# Shaping a minibinder against ribosomal protein bS16

A lone phenylalanine sits in an arginine-rich site on our target, the bacterial small ribosomal subunit protein bS16.

Target sequence: MVIVRLARGGSKKRPFFNIHVCDSRTRRDGRFIERLGYYNPVAAGQATRLVVDLERLAFWQSNGAQLSDTVARLVKEFKAQPAAEAPAAE

Starting binder, 92 residues: SDLEEAAARDVRLAREFPELFDLEDYDILGVILGYLFEAAREAESRRERRRLLRIARELVDAHREVARGSPAKRRRFAAVERVYESFVRSLQ

The predicted pose of the binder on its target:
């Protein structure tokens, strides 16, 4: 089954999470199909905390991919932040 | 303060929307706690250290109720609580 879930990323000093499309049977931090974005829960200042590629997410959802409950919450949060959606233009 | 804002946001969301928190949220909790622990270890004063540990305590407590409905979440919460208690003990 294809799912969208968090995977630990970043460095030892600055960990964060990638948002990955992957097979639900693979290890969380193992192989993935596509990266849709990232989540840094402690982003500081003007650093971007949450990015989601909504177009690619919609594609995967239309193809039956399921979101973990945590990812679903983060996507809802991302959609509620109009200013945060703009930083991806860089 | 950005670390404190991140902790406060997680506390608020966990308390307002506990049904939206899942096993992955314990991984997020671990990251925030890790940053809080490093800040407490490097704190310039005992007052600042205690303040950071209180913030960490509140963050852990907010996730206790999230865990009630699931054995898997209870196991994850118990592990986090043990790490917190061990860290506090190491500073005494």
């Amino acid at each position: 089954m294809v799912i969208v879930r968090l995977a630990r990323g970043g460095s030892k000093k600055r960990p964060f999470f990638n948002i990955h499309v992957c097979d639900s049977r693979t290890r969380r931090d193992g192989r993935f199909i596509e990266r849709l974005g990232y989540y840094n829960p402690v982003a500081a200042g003007q650093a971007t905390r949450l990015v989601v590629d909504l177009e690619r997410l919609a594609f995967w959802q239309s193809n039956g991919a399921q979101l973990s409950d945590t990812v679903a919450r983060l996507v809802k949060e991302f959609k509620a932040q109009p200013a945060a959606e703009a930083p991806a233009a860089e | 303060s950005d670390l404190e804002e991140a902790a406060a946001r997680d506390v608020r969301l966990a308390r307002e929307f506990p049904e939206l928190f899942d096993l992955e949220d314990y991984d997020i909790l671990g990251v925030i706690l890790g940053y809080l622990f490093e800040a407490a270890r490097e704190a310039e004063s005992r007052r600042e250290r205690r303040r950071l540990l209180r913030i960490a305590r509140e963050l852990v407590d907010a996730h206790r109720e999230v865990a009630r409905g699931s054995p898997a979440k209870r196991r994850r919460f118990a592990a986090v609580e043990r790490v917190y208690e061990s860290f506090v003990r190491s500073l005494q």

Every structure and binding verdict here comes from computation, not measurement. Replacements are made in the working design, the best binder so far, and carry forward only where stated.

## Variant 1

Q: With glycine in place of Asp22, is predicted binding stronger than at the start?

A: Yes, far stronger, and this becomes the working design. The start has no reliable placement; now this loop glycine grazes target Asp69 and Thr70. Its smallness or flexibility may let the binder settle.

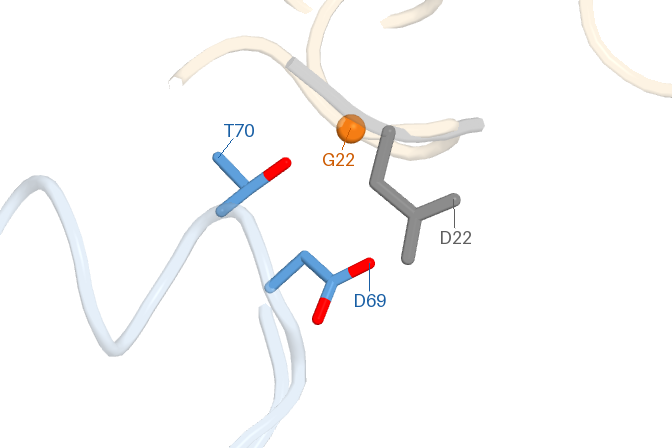
Glycine in place of Asp22 near target Asp69 and Thr70, with old residue gray, new orange and target blue. Each close-up shows one of several predicted models, with close polar atoms joined by dashes; the text counts only contacts that most of the models share.

## Variant 2

Q: Could glutamine in place of Arg9 weaken the modelled interaction?

A: Yes, it likely weakens it greatly. Arg9, in helix 1, lies against target Arg49, and with glutamine no convincing complex forms. That contact between like charges hardly explains the loss.

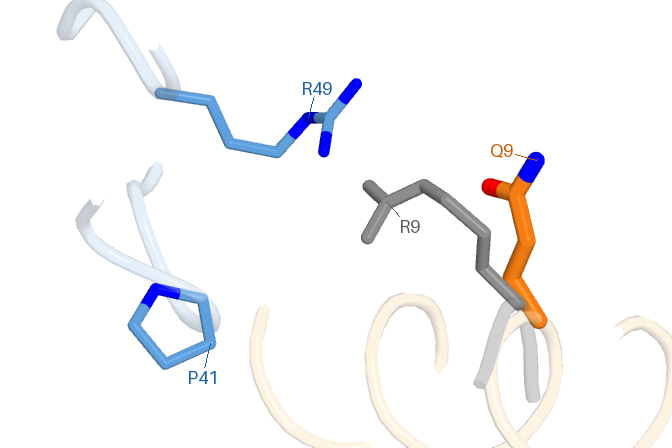
Glutamine in place of Arg9, overlaid on the earlier pose, near target Pro41 and Arg49.

## Variant 3

Q: Do isoleucine, tyrosine, proline and asparagine in place of Leu3, Leu20, Glu24 and Glu38, respectively, hurt predicted binding?

A: Yes, badly, and docking becomes uncertain. Glu24, in helix 2, hydrogen-bonds to target Ser68 and the Leu6 backbone. Proline's side chain cannot, making it one suspect among four.

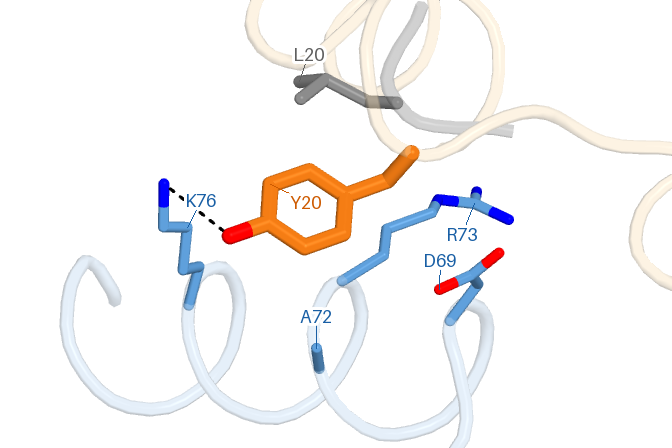
Tyrosine in place of Leu20, near target Asp69 and Arg73.

## Variant 4

Q: With glutamate, leucine, leucine and arginine in place of Ala6, Phe21, Ile32 and Leu53, is the predicted binder stronger or weaker?

A: Much weaker, with no settled position. Ala6, Phe21 and Ile32 originally touch target Val42, Arg73 and Pro41, respectively. A charge beside nonpolar Val42 may be costly, though nothing isolates it.

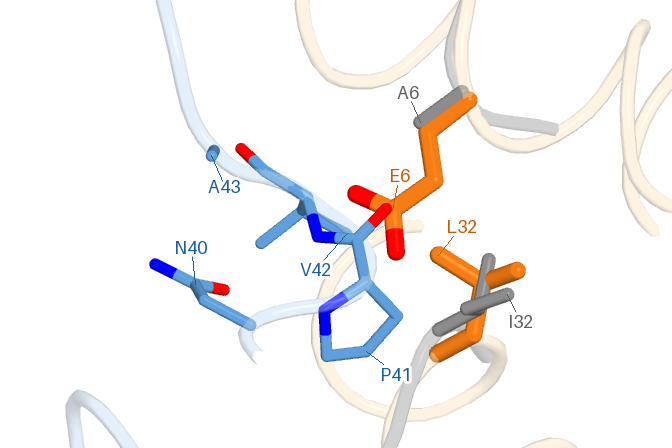
Glutamate and leucine in place of Ala6 and Ile32, overlaid on the earlier pose, near target Pro41 and Val42.

## Variant 5

Q: Would valines in place of Phe21 and Ile32 disrupt computed binding?

A: No, they greatly enhance it, and both carry forward. Val32 still meets target Pro41, while loop position 21 releases target Arg73, which binder Leu13 now touches. Binder Arg9 gains a hydrogen bond to Pro41's backbone, and binder Leu3 slips from target Val42. Smaller side chains may let helix 1 reseat.

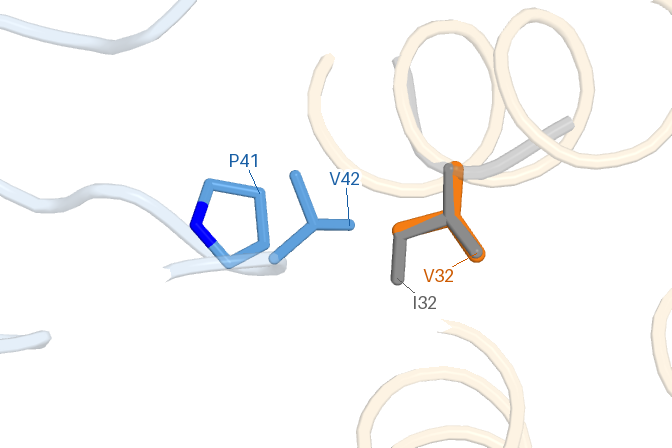
Valine in place of Ile32, near target Pro41 and Val42.

## Variant 6

Q: With serines in place of Ile28 and Glu42, phenylalanine in place of Ala67 and glutamate in place of Gly69, is predicted binding stronger?

A: No, far weaker, without a dependable fit. Of these, only Ile28 steadily touches the target, nestling against its Leu6, Phe17, Tyr39 and Pro41. Small, polar serine probably covers that hydrophobic patch poorly.

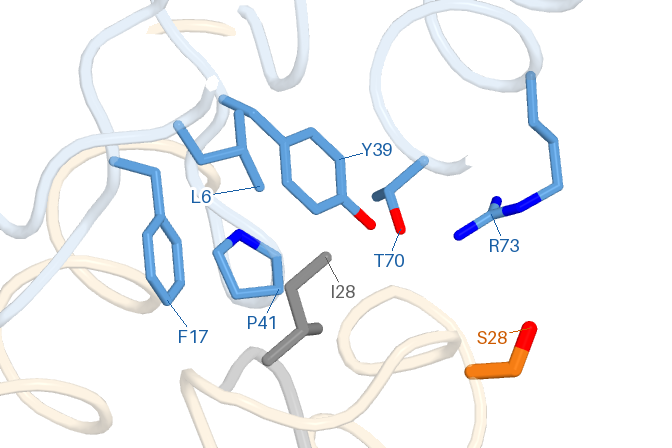
Serine in place of Ile28, overlaid on the earlier pose, near target Phe17 and Tyr39.

## Variant 7

Q: Could glutamate and isoleucine in place of Leu20 and Gly34 weaken the modelled interaction?

A: Yes, likely by a lot, leaving the arrangement unresolved. Leu20, in the loop, leans on target Arg73 and hydrogen-bonds to it through the backbone. Gly34 has no lasting target contact, but isoleucine might crowd the binder's fold.

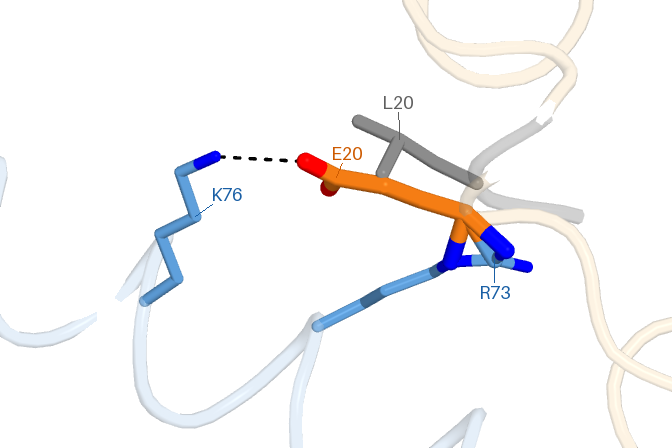
Glutamate in place of Leu20, near target Arg73 and Lys76.

## Variant 8

Q: Do alanine, glutamate, lysine and glutamate in place of Asp2, Leu20, Arg76 and Phe87 hurt predicted binding?

A: No, they help, and all carry forward. Ala2 still touches target Ala44 but loses a hydrogen bond to target Gly45. Lys76 approaches the like charge of target Arg28, and Glu87 makes no steady contact, so the gain is unexplained. Glu20 keeps the backbone bond to target Arg73, casting suspicion on the previous variant's isoleucine.

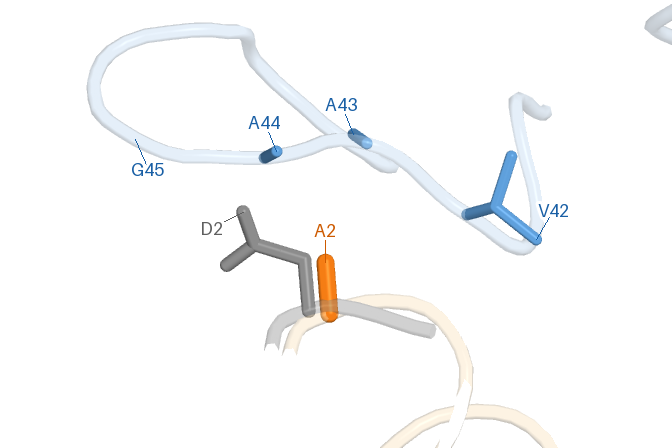
Alanine in place of Asp2, near target Ala44 and Gly45.

## Variant 9

Q: With tyrosine and arginine in place of Ile28 and Tyr35, should we expect stronger or weaker binding?

A: Far weaker, with no credible docking. Tyrosine may overfill the patch around target Phe17. Arginine removes a ring resting on target Arg14, Pro15 and Val42, and might repel Arg14.

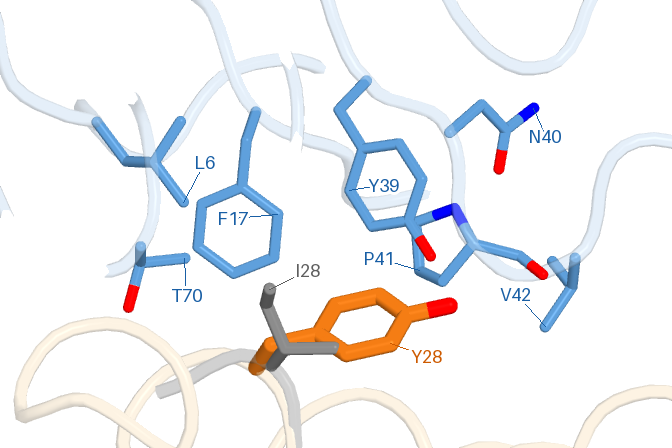
Tyrosine in place of Ile28, overlaid on the earlier pose, near target Leu6 and Phe17.

## Variant 10

Q: Would aspartate and glutamate in place of Glu20 and Asp25 disrupt computed binding?

A: Yes, it weakens. Position 20 loses its backbone bond to target Arg73. Glu25 keeps the Arg73 salt bridge and a backbone bond to target Thr70, but loses the side-chain bond and packing there. Charges are unchanged, so length seems to matter.

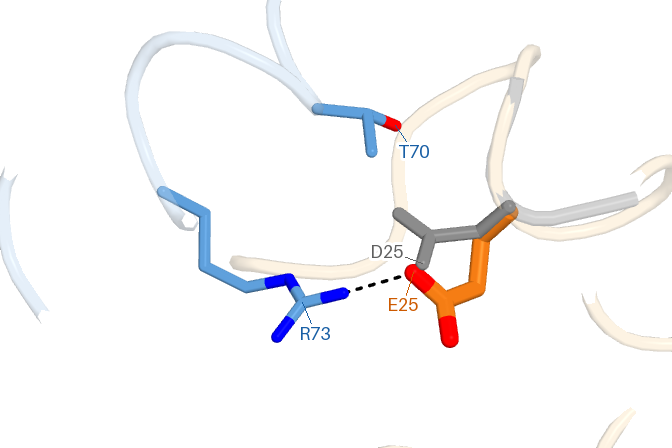
Glutamate in place of Asp25, near target Thr70 and Arg73.

## Variant 11

Q: With glutamine, lysine, aspartate and phenylalanine in place of Glu20, Leu23, Glu24 and Tyr35, is predicted binding stronger?

A: No, much weaker. The shorter Asp24 no longer reaches target Ser68 or Arg5. Phe35, lacking a hydroxyl, loses the hydrogen bond to target Pro15; it also leaves target Arg14. Binder Val32 parts from target Pro41, and these losses may add up.

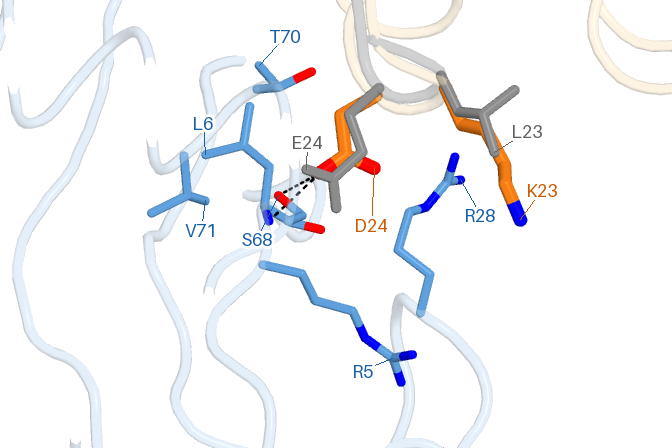
Lysine and aspartate in place of Leu23 and Glu24, near target Arg5, Ser68 and Thr70.

## Variant 12

Q: Could aspartate, serine, threonine and alanine in place of Ala2, Ile28, Val31 and Val32 weaken the modelled interaction?

A: Yes, likely severely, and no clear complex emerges. Ile28, Val31 and Val32 form helix 2's nonpolar face over target Pro15, Phe17 and Pro41. Smaller or more polar side chains presumably erode that packing.

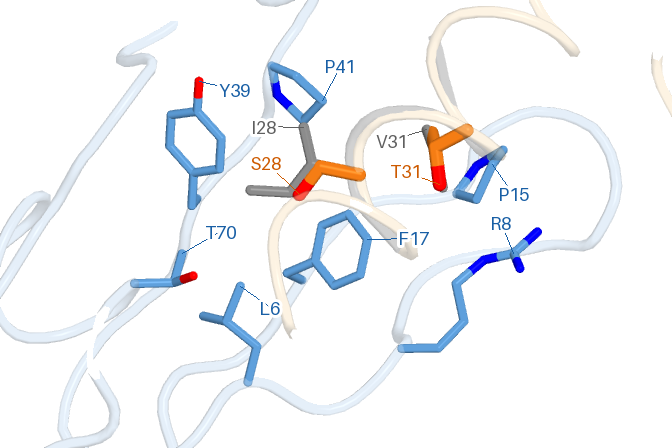
Serine and threonine in place of Ile28 and Val31, overlaid on the earlier pose, near target Pro15 and Phe17.

## Variant 13

Q: Do alanine and histidine in place of Arg9 and Asp27 hurt predicted binding?

A: Yes, greatly, and placement becomes doubtful. Alanine lacks arginine's reach toward target Pro41, while histidine lacks the negative charge Asp27 pairs with target Arg28. Either could be responsible.

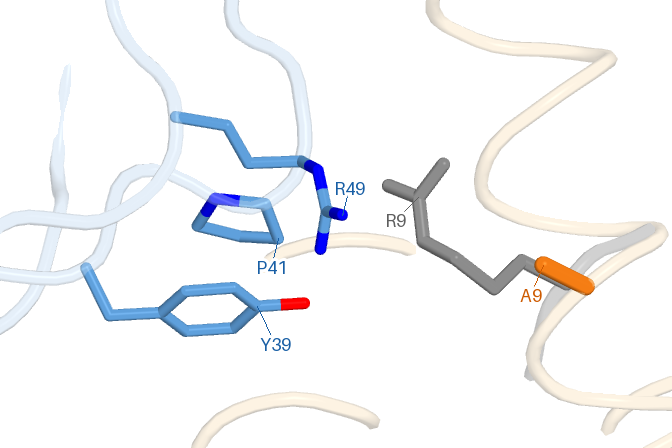
Alanine in place of Arg9, overlaid on the earlier pose, near target Pro41 and Arg49.

## Variant 14

Q: Which better describes leucine in place of Gly22, a stronger predicted binder or a weaker one?

A: A far weaker one. Glycine only brushes target Asp69 and Thr70, yet leucine, like the original aspartate, gives no trustworthy fit. The loop probably needs glycine's compactness or backbone freedom.

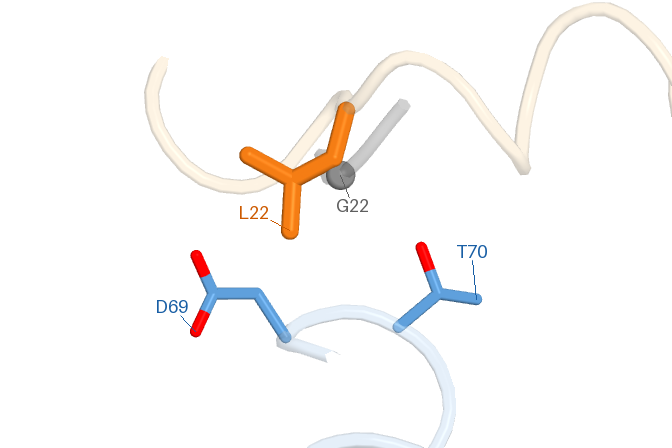
Leucine in place of Gly22, near target Asp69 and Thr70.

## Variant 15

Q: Would tryptophan and phenylalanine in place of Leu3 and Leu23 disrupt computed binding?

A: Yes, heavily, leaving no definite orientation. The leucines merely skim target Val42 and Thr70, so contacts explain little; perhaps the rings are too bulky.

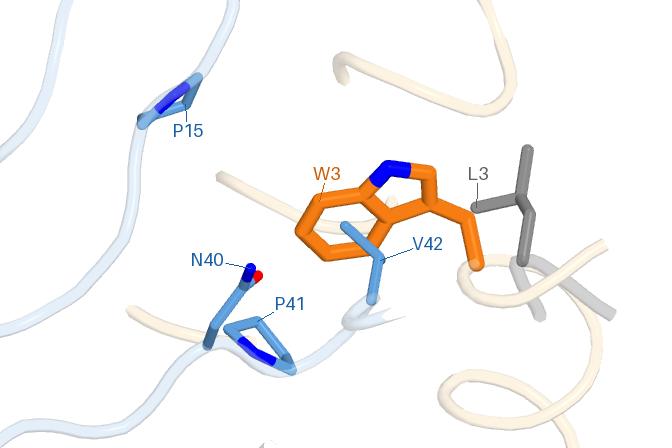
Tryptophan in place of Leu3, overlaid on the earlier pose, near target Pro41 and Val42.

## Variant 16

Q: With glutamate in place of Arg9, tryptophans in place of Glu24 and Tyr35, and methionine in place of Lys76, is predicted binding stronger?

A: No, far weaker, and docking is unreliable. Arg9, Glu24 and Tyr35 hydrogen-bond to the target backbone at Pro41, Leu6 and Pro15, and the replacements probably cannot reproduce that geometry.

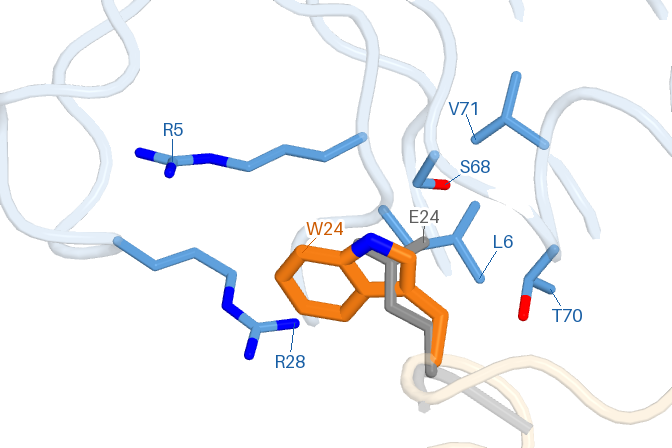
Tryptophan in place of Glu24, overlaid on the earlier pose, near target Leu6 and Ser68.

## What this target wants

The best design overall is variant 8, with a confidently modelled interface and far better predicted binding than the start.

Final sequence: SALEEAAARDVRLAREFPEEVGLEDYDILGVVLGYLFEAAREAESRRERRRLLRIARELVDAHREVARGSPAKRRKFAAVERVYESEVRSLQ

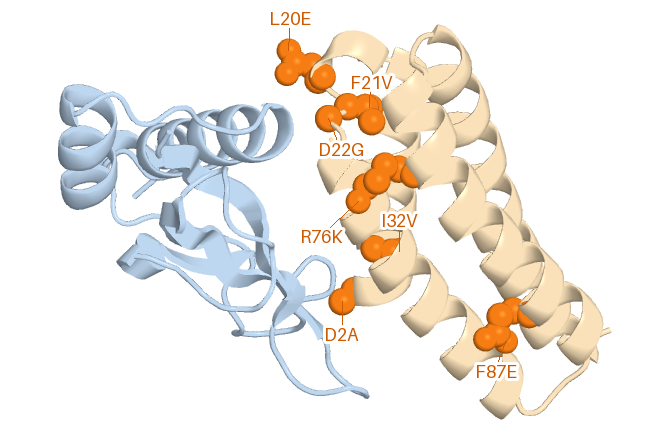
The final complex, with target pale blue, binder pale orange and side chains differing from the start as orange spheres.

The predictions favor a helix laying branched, nonpolar Ile28, Val31 and Val32 across the patch around target Phe17 and Pro41. Acids accompany them: Glu24 reaches target Leu6 and Ser68, while Asp25 and Asp27 pair with target Arg73 and Arg28. Binder Arg9 and Tyr35 add hydrogen bonds to the target backbone, and the loop does best with Gly22.

Only Arg9 and Gly22 are tested singly, and both are worth keeping. More tentatively, the predictions favor avoiding polar or oversized residues on the nonpolar face, altered acid lengths at positions 24 and 25, and extra bulk at 3, 23 and 34.